A binder for this site on the Rhs element protein of Enterobacteriaceae had to cover a β-sheet face of mixed chemistry, where aliphatic and aromatic side chains lay among tyrosine hydroxyls, glutamates and lysines. Burying such a surface shields its oily groups but takes water from polar ones, which then need new partners. The designs were variants of a 118-residue nanobody, numbered sequentially rather than by an antibody scheme. All structures were computed, and every outcome came from scoring those predicted interfaces, not from measurement.

Target sequence: MNEAKEKDLGTYKKSTLKTEKITRGLFSNDEITLIYFSEYSKRIVQEVFVFNVEDKKVKLKGYRYDSIN

Starting nanobody: QVQLVESGGGLVQPGGSLRLSCAASGFTFSNAFMNWYRQVPGQGLEWVTSISPLGGTYYADSVKGRFTVSRDNPKSTVSLQMNSLKPEDTGVYYCMAVEVPPGVKNHWGQGTQVTVSS

Structure prediction before any mutation:
């Protein structure tokens, strides 16, 4: 967890996976989007992780978080 | 203190079957991608299969139709059923976890030897 995120959210407590979405590519990598509701000491957020599933591995491609309201 | 412990490896004849298991602890298993890799003698690590947190499965072409990955989230285990085994499947099989929240971390097991030989 980077320092800017830790400063904004505090310490991690737990997450619940809410959504797994698969996007199939015709000319690009398949992507899997995982969306969690995550509790940190300062805030509850939606965390979105986007993974690339190609070249025979799972690699993180994108990440963001947003306050839940 | 993440631990991944593989089991179920051994010696088997061509055409035979084995079931590998990987027991996980020290992270929230139900949030993680789980993976099997193998190291074939004289080559680097080769991805074999992945299973997403909600059970989506992905297979290397060389094992499709012969191998089946599954997970049991309440028991924090992932399994690999290997059927119709061939000599080229020989190698050390590793369980690998991609722990997702709060960041992305990879964890590796110690490996279990699979030998397919006449």
């Amino acid at each position: 967890m980077n320092e800017a995120k830790e400063k904004d959210l505090g310490t991690y407590k737990k997450s619940t996976l809410k959504t797994e979405k698969i996007t199939r590519g015709l000319f690009s990598n398949d992507e899997i989007t995982l969306i969690y509701f995550s509790e940190y000491s300062k805030r509850i957020v939606q965390e979105v992780f986007v993974f690339n599933v190609e070249d025979k591995k799972v690699k993180l491609k994108g990440y963001r978080y947003d306050s839940i309201n | 203190q993440v631990q991944l412990v593989e089991s179920g490896g051994g010696l088997v004849q061509p055409g035979g079957s084995l079931r590998l298991s990987c027991a996980a602890s020290g992270f929230t298993f139900s949030n993680a991608f789980m993976n099997w890799y193998r190291q074939v003698p004289g080559q680097g690590l080769e991805w074999v299969t992945s299973i997403s947190p909600l059970g989506g499965t992905y297979y290397a072409d060389s094992v499709k139709g012969r191998f089946t990955v599954s997970r049991d989230n309440p028991k924090s285990t992932v399994s690999l059923q290997m059927n119709s085994l061939k000599p080229e499947d020989t190698g050390v099989y590793y369980c690998m976890a991609v722990e997702v929240p709060p960041g992305v971390k990879n964890h590796w097991g110690q490996g279990t030897q699979v030998t397919v030989s006449s």

In the starting model, CDR1 lay against the middle of the sheet, CDR2 reached the target's Leu17 and Glu20, and CDR3 covered an aromatic patch including the target's Tyr12, Tyr36, Phe49 and Phe51. Each trial mutated the current lead, initially this design, and was compared with it.

The first trial, N31W + P53M + V100R, was predicted to leave binding about unchanged and was not kept. In CDR3, Arg100 formed a salt bridge with the target's Glu47 but approached the like-charged Lys5. In CDR1, Trp31 only grazed the target's Tyr36, losing the asparagine's hydrogen bonds, while Met53 in CDR2 exchanged target Leu34 for Tyr36. The whole nanobody also docked differently, obscuring individual effects.

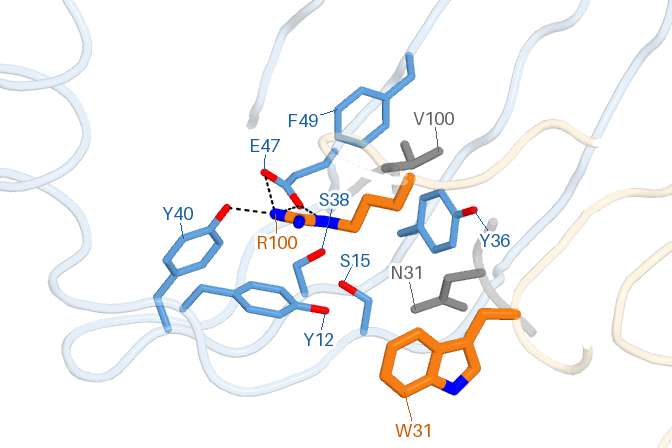
V100R and N31W near target Tyr12, Ser15, Tyr36 and Glu47, with old side chains gray, new ones orange and target residues blue. Dashes in these pictures mark polar contacts in a single prediction; the text goes by what most predictions agree on, which may be fewer bonds.

F33L, in CDR1, was predicted to boost binding and became the current lead. Leucine retained the target's Ile32 and Phe51 but gave up Leu34 and Val58. Meanwhile, framework residues Tyr37 and Trp47 gained hydrogen bonds to the backbone of target Val58 and Lys56, respectively. The smaller hydrophobic side chain may have let the framework settle closer.

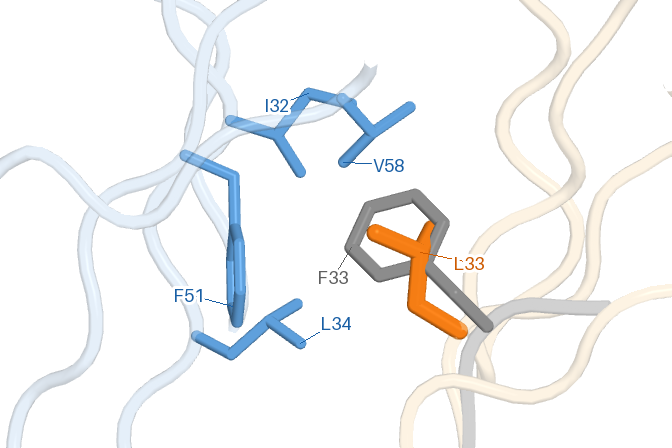
F33L with target Ile32, Leu34, Phe51 and Val58.

P53M alone was inferior by the score. Methionine met the target's Leu17 and Leu34 just as proline had, but the binder's Asn31 lost its hold on target Ser15 and Tyr36. Proline's ring restricts the backbone, and removing it may have disturbed the seating of neighboring loops.

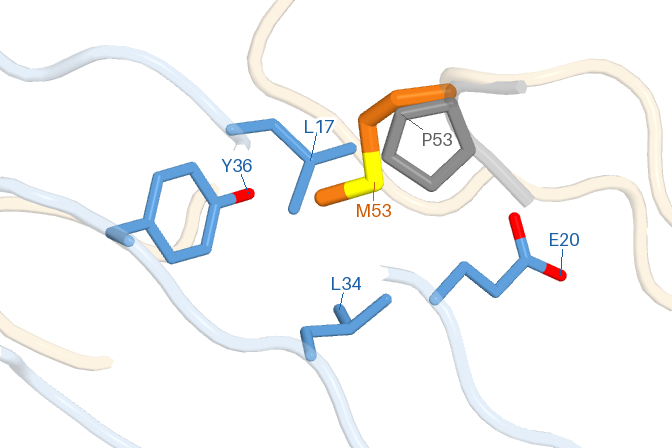
P53M with target Leu17, Glu20, Leu34 and Tyr36.

V100P was expected to give a stronger binder and was carried forward. Proline preserved valine's contacts with the target's Tyr36 and Phe49 and added Phe51, while the binder's Asn31 gained a hydrogen bond to the backbone of target Leu17. Proline stacks well against aromatic rings, and here it may also have stiffened CDR3.

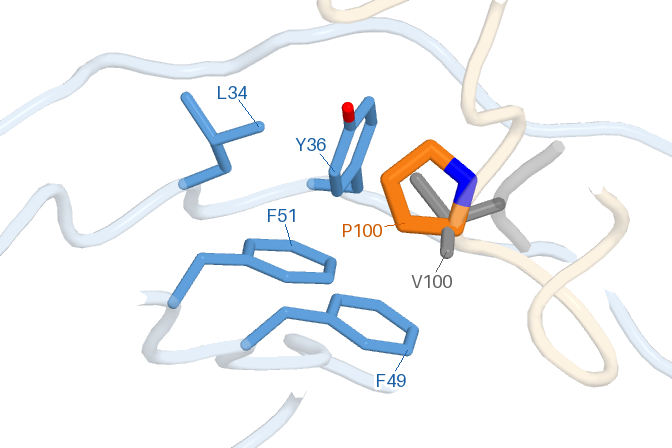
V100P with target Leu34, Tyr36, Phe49 and Phe51.

T57S, in CDR2, was predicted to be harmless but was not adopted. Threonine's backbone hydrogen bond to the target's Arg24 disappeared, serine found no lasting partner, and the binder's Val104 left target Phe51. Neither contact appeared essential.

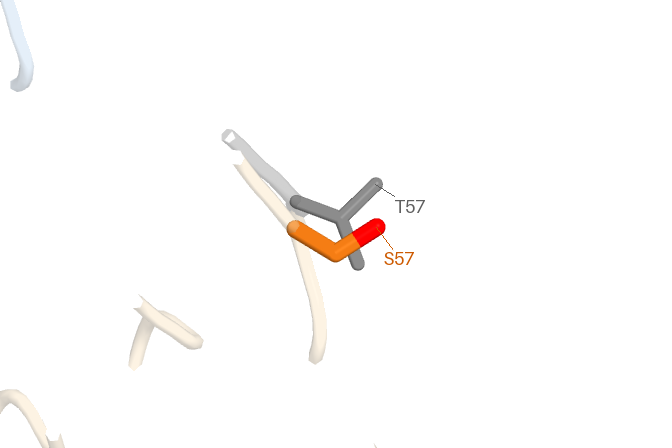
T57S, with no target residue near enough to be drawn.

Tried again on the current lead, P53M was predicted to diminish binding sharply. The contacts with target Leu17 and Leu34 again survived, and the losses again fell elsewhere: the binder's Leu33 left target Phe51, and its Thr57 left target Arg24. This repetition supported a structural role for Pro53.

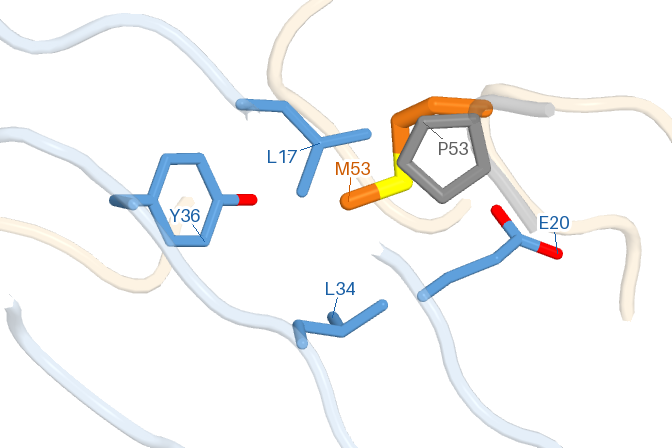
P53M in the Pro100 background, with target Leu17, Glu20, Leu34 and Tyr36.

N31H was about level by the score and was set aside. Histidine gave up asparagine's hydrogen bonds to the backbone of target Ser15 and Leu17, rested against Ser15, Thr16 and Tyr36, and kept its own backbone bond to Tyr36. Surface contact apparently compensated for the lost polar interactions.

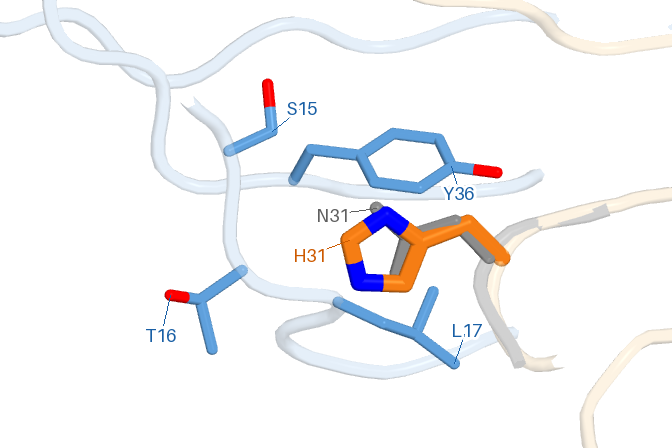
N31H with target Ser15, Thr16, Leu17 and Tyr36.

The combination L54S + P100L + P102G was predicted to be harmful. Ser54 replaced leucine's nonpolar contacts in CDR2 with an added hydrogen bond to the target's Glu20, and Leu100 touched the same aromatics as proline. Gly102 abandoned target Lys5, Tyr12 and Tyr40 for a backbone hydrogen bond to Glu47. Removing two prolines might have loosened CDR3, but no single mutation could be blamed.

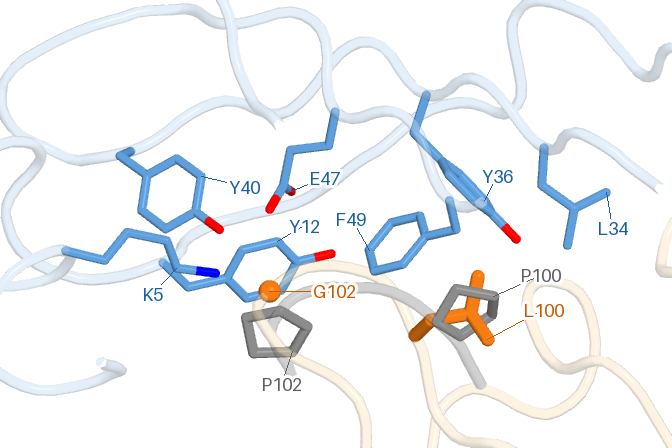
P100L and P102G with target Lys5, Tyr12, Tyr36, Tyr40, Glu47 and Phe49.

N31L + V98I + P102G was superior by the score and became the current lead. Leu31 traded side-chain hydrogen bonds for close contact with the target's Ser15, Thr16, Leu17 and Tyr36. In CDR3, the longer Ile98 reached target Val58 as well as Phe51, and Gly102 again bonded to Glu47 through a backbone that, unlike proline's, can donate a hydrogen bond. The binder's Pro101 and Val104 lost some hydrophobic contacts, and credit for the net gain belonged to the mutations jointly.

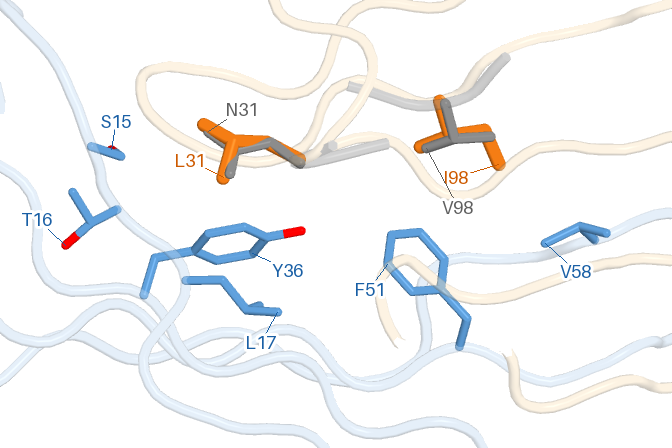
N31L and V98I with target Ser15, Thr16, Leu17, Tyr36, Phe51 and Val58.

With P101L, the nanobody was expected to be a weaker binder. Leucine kept the target's Tyr12, Ser15 and Tyr36 and added Phe49, but both neighbors suffered: Pro100 lost target Phe51, and Gly102 lost target Glu47. Pro101 probably held the loop in shape.

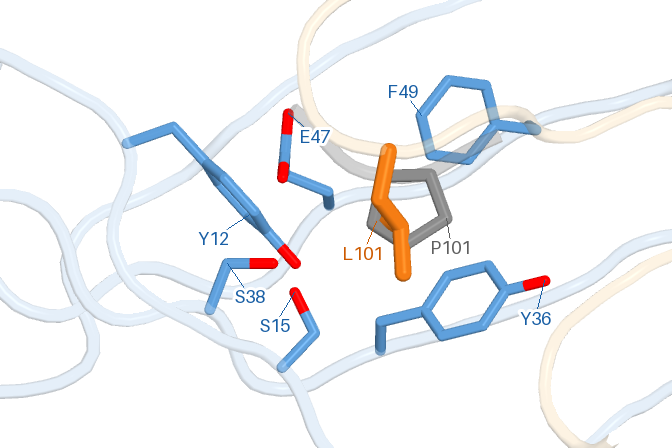
P101L with target Tyr12, Ser15, Tyr36, Glu47 and Phe49.

G102M was likewise predicted to diminish binding. Methionine lay against the target's Tyr12, and the binder's Val104 recovered target Phe51, but the backbone bond to Glu47 broke. That bond may have required a conformation most accessible to glycine.

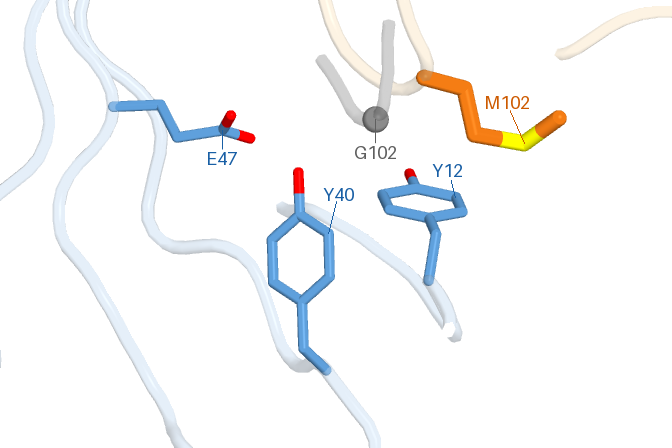
G102M with target Tyr12, Tyr40 and Glu47.

P53V + G102Y + V104I was far inferior by the score. Val53 touched the target's Leu17 instead of Leu34, Tyr102 exchanged the Glu47 bond for contact with Tyr12, and Ile104 added Leu60. The binder's Thr57 also released target Arg24. Positions 53 and 102 had each proved sensitive alone, though their shares here were unresolved.

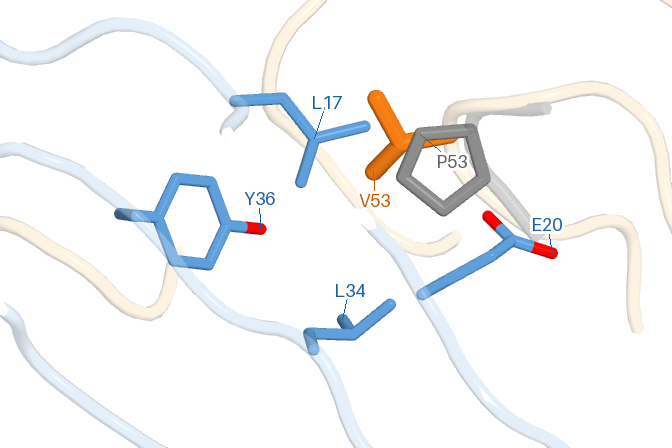
P53V with target Leu17, Glu20, Leu34 and Tyr36.

L54R was predicted to be neutral and was not retained. Arginine maintained leucine's contacts with the target's Leu17 and Glu20 and added hydrogen bonds to the backbone of Leu17 and Lys18. These may merely have replaced bonds to water.

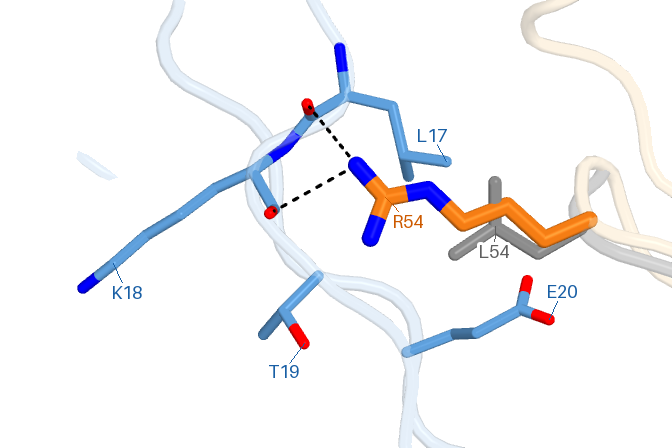
L54R with target Leu17, Lys18, Thr19 and Glu20.

N35Y, in CDR1, was predicted to be very harmful. Tyrosine pressed against the target's Val58, which asparagine had only brushed, but the binder's Tyr37 lost target Lys57 and Val58, and its Glu46 lost contact with target Lys56. The bulky ring probably wedged the framework away.

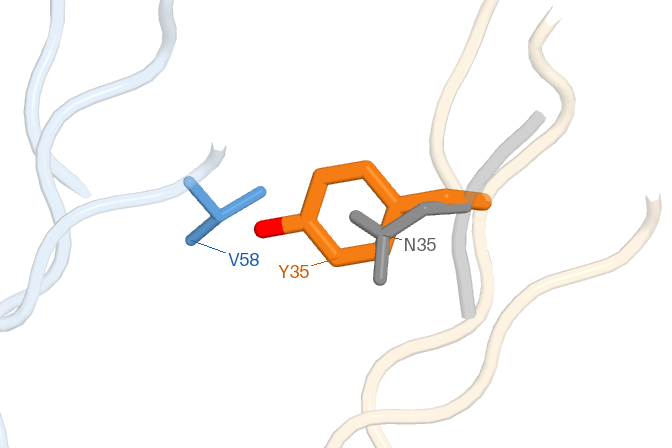
N35Y with target Val58.

L54H made no appreciable difference to the score, so leucine stayed. Histidine reproduced the contacts with target Leu17 and Glu20, including the backbone hydrogen bond, suggesting little preference for side-chain chemistry here.

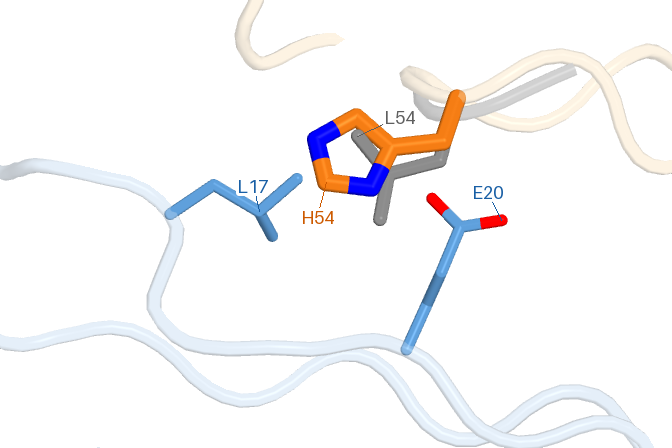
L54H with target Leu17 and Glu20.

S52N + Y58N + P100R was expected to yield a much weaker binder. In CDR2, Asn52 still hydrogen-bonded to the target's Glu20, but Asn58 forfeited tyrosine's broad contact with Ile22, Arg24, Asp30 and Ile32. Arg100 again paired with target Glu47 close to Lys5, and the docking again shifted. Arginine had also appeared in the neutral first trial, so it could not be assumed to explain the drop alone.

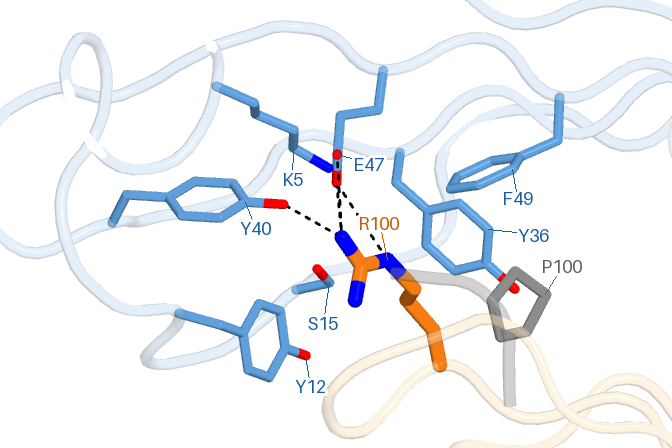
P100R with target Lys5, Tyr12, Tyr36, Tyr40, Glu47 and Phe49.

G102I was inferior by the score. Like methionine, isoleucine touched the target's Tyr12 at the expense of the Glu47 bond. The binder's Val104 regained target Phe51 and Leu60, evidently without making up the difference.

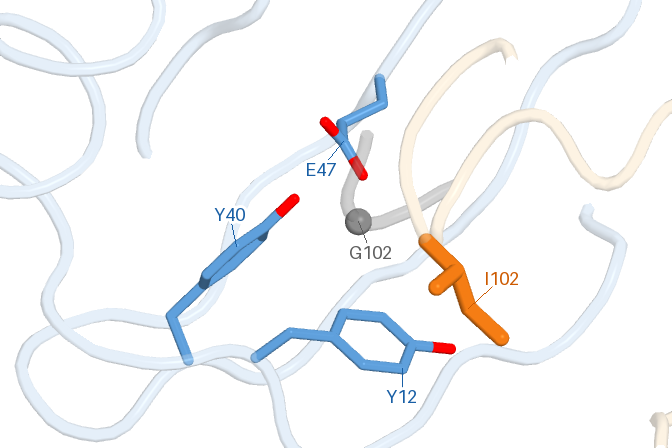
G102I with target Tyr12, Tyr40 and Glu47.

L54G was predicted to be harmless, and the current lead stood. Leucine's side-chain contacts with target Leu17 and Glu20 vanished, leaving the backbone hydrogen bond to Glu20. Every variant at this position kept that bond, suggesting that the main chain mattered most.

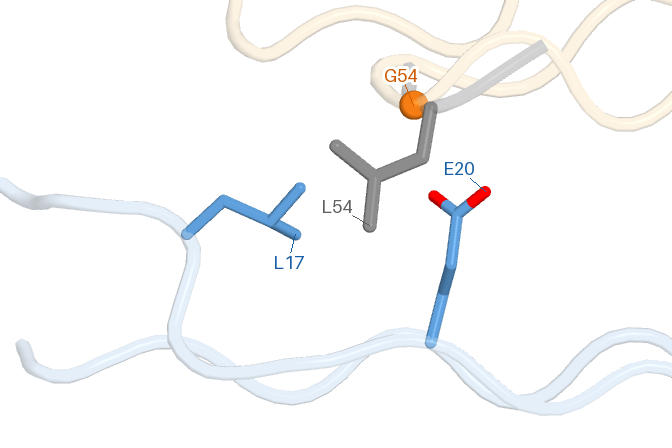
L54G with target Leu17 and Glu20.

L31D + G102S + G103R was predicted to diminish binding. Asp31 held the target's Tyr36 but lost Ser15, Thr16 and Leu17. Ser102 lacked the Glu47 bond and scarcely reached target Tyr12, while Arg103 found no stable partner. Lost contact and unpaired charge were both plausible causes.

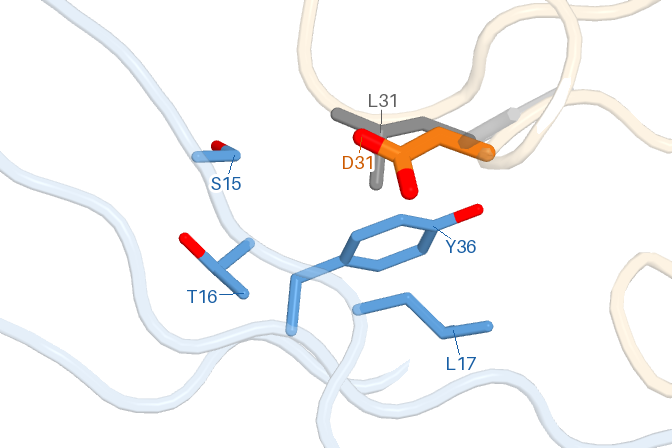
L31D with target Ser15, Thr16, Leu17 and Tyr36.

The best design overall therefore carried N31L + F33L + V98I + V100P + P102G. It was far superior to the starting nanobody by the score, and its interface was predicted with confidence.

Final nanobody: QVQLVESGGGLVQPGGSLRLSCAASGFTFSLALMNWYRQVPGQGLEWVTSISPLGGTYYADSVKGRFTVSRDNPKSTVSLQMNSLKPEDTGVYYCMAIEPPGGVKNHWGQGTQVTVSS

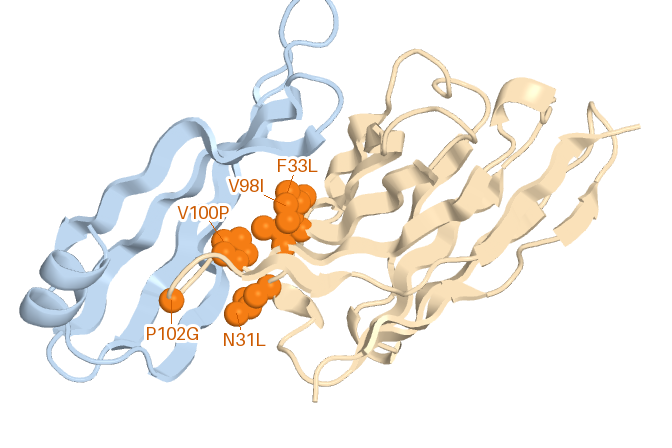
The final complex, with the target pale blue, the binder pale orange and side chains differing from the start as orange spheres.

The predictions favored compact hydrophobic side chains over the target's sheet. Leu33 against target Ile32 and Phe51, and Pro100 against Tyr36, Phe49 and Phe51, each had individual support, whereas Leu31, along the target's Ser15 to Leu17, and Ile98, over Phe51 and Val58, were supported only in combination. The binder's Pro53 and Pro101 were best preserved, probably for loop shape, and glycine was preferred to methionine or isoleucine at 102, where the backbone met target Glu47. Around this core, the binder's Tyr58 covered target Ile22 and Ile32, Ser52 bonded to Glu20, and framework Tyr37, Glu46 and Trp47 engaged the target's Lys56 to Val58, although none was mutated alone. Position 54 tolerated varied side chains, and 57 accepted serine. The predictions argued against bulk at 35 or 102, against replacing the prolines at 53 and 101, and against accepting a new side-chain contact at the cost of the surrounding fit.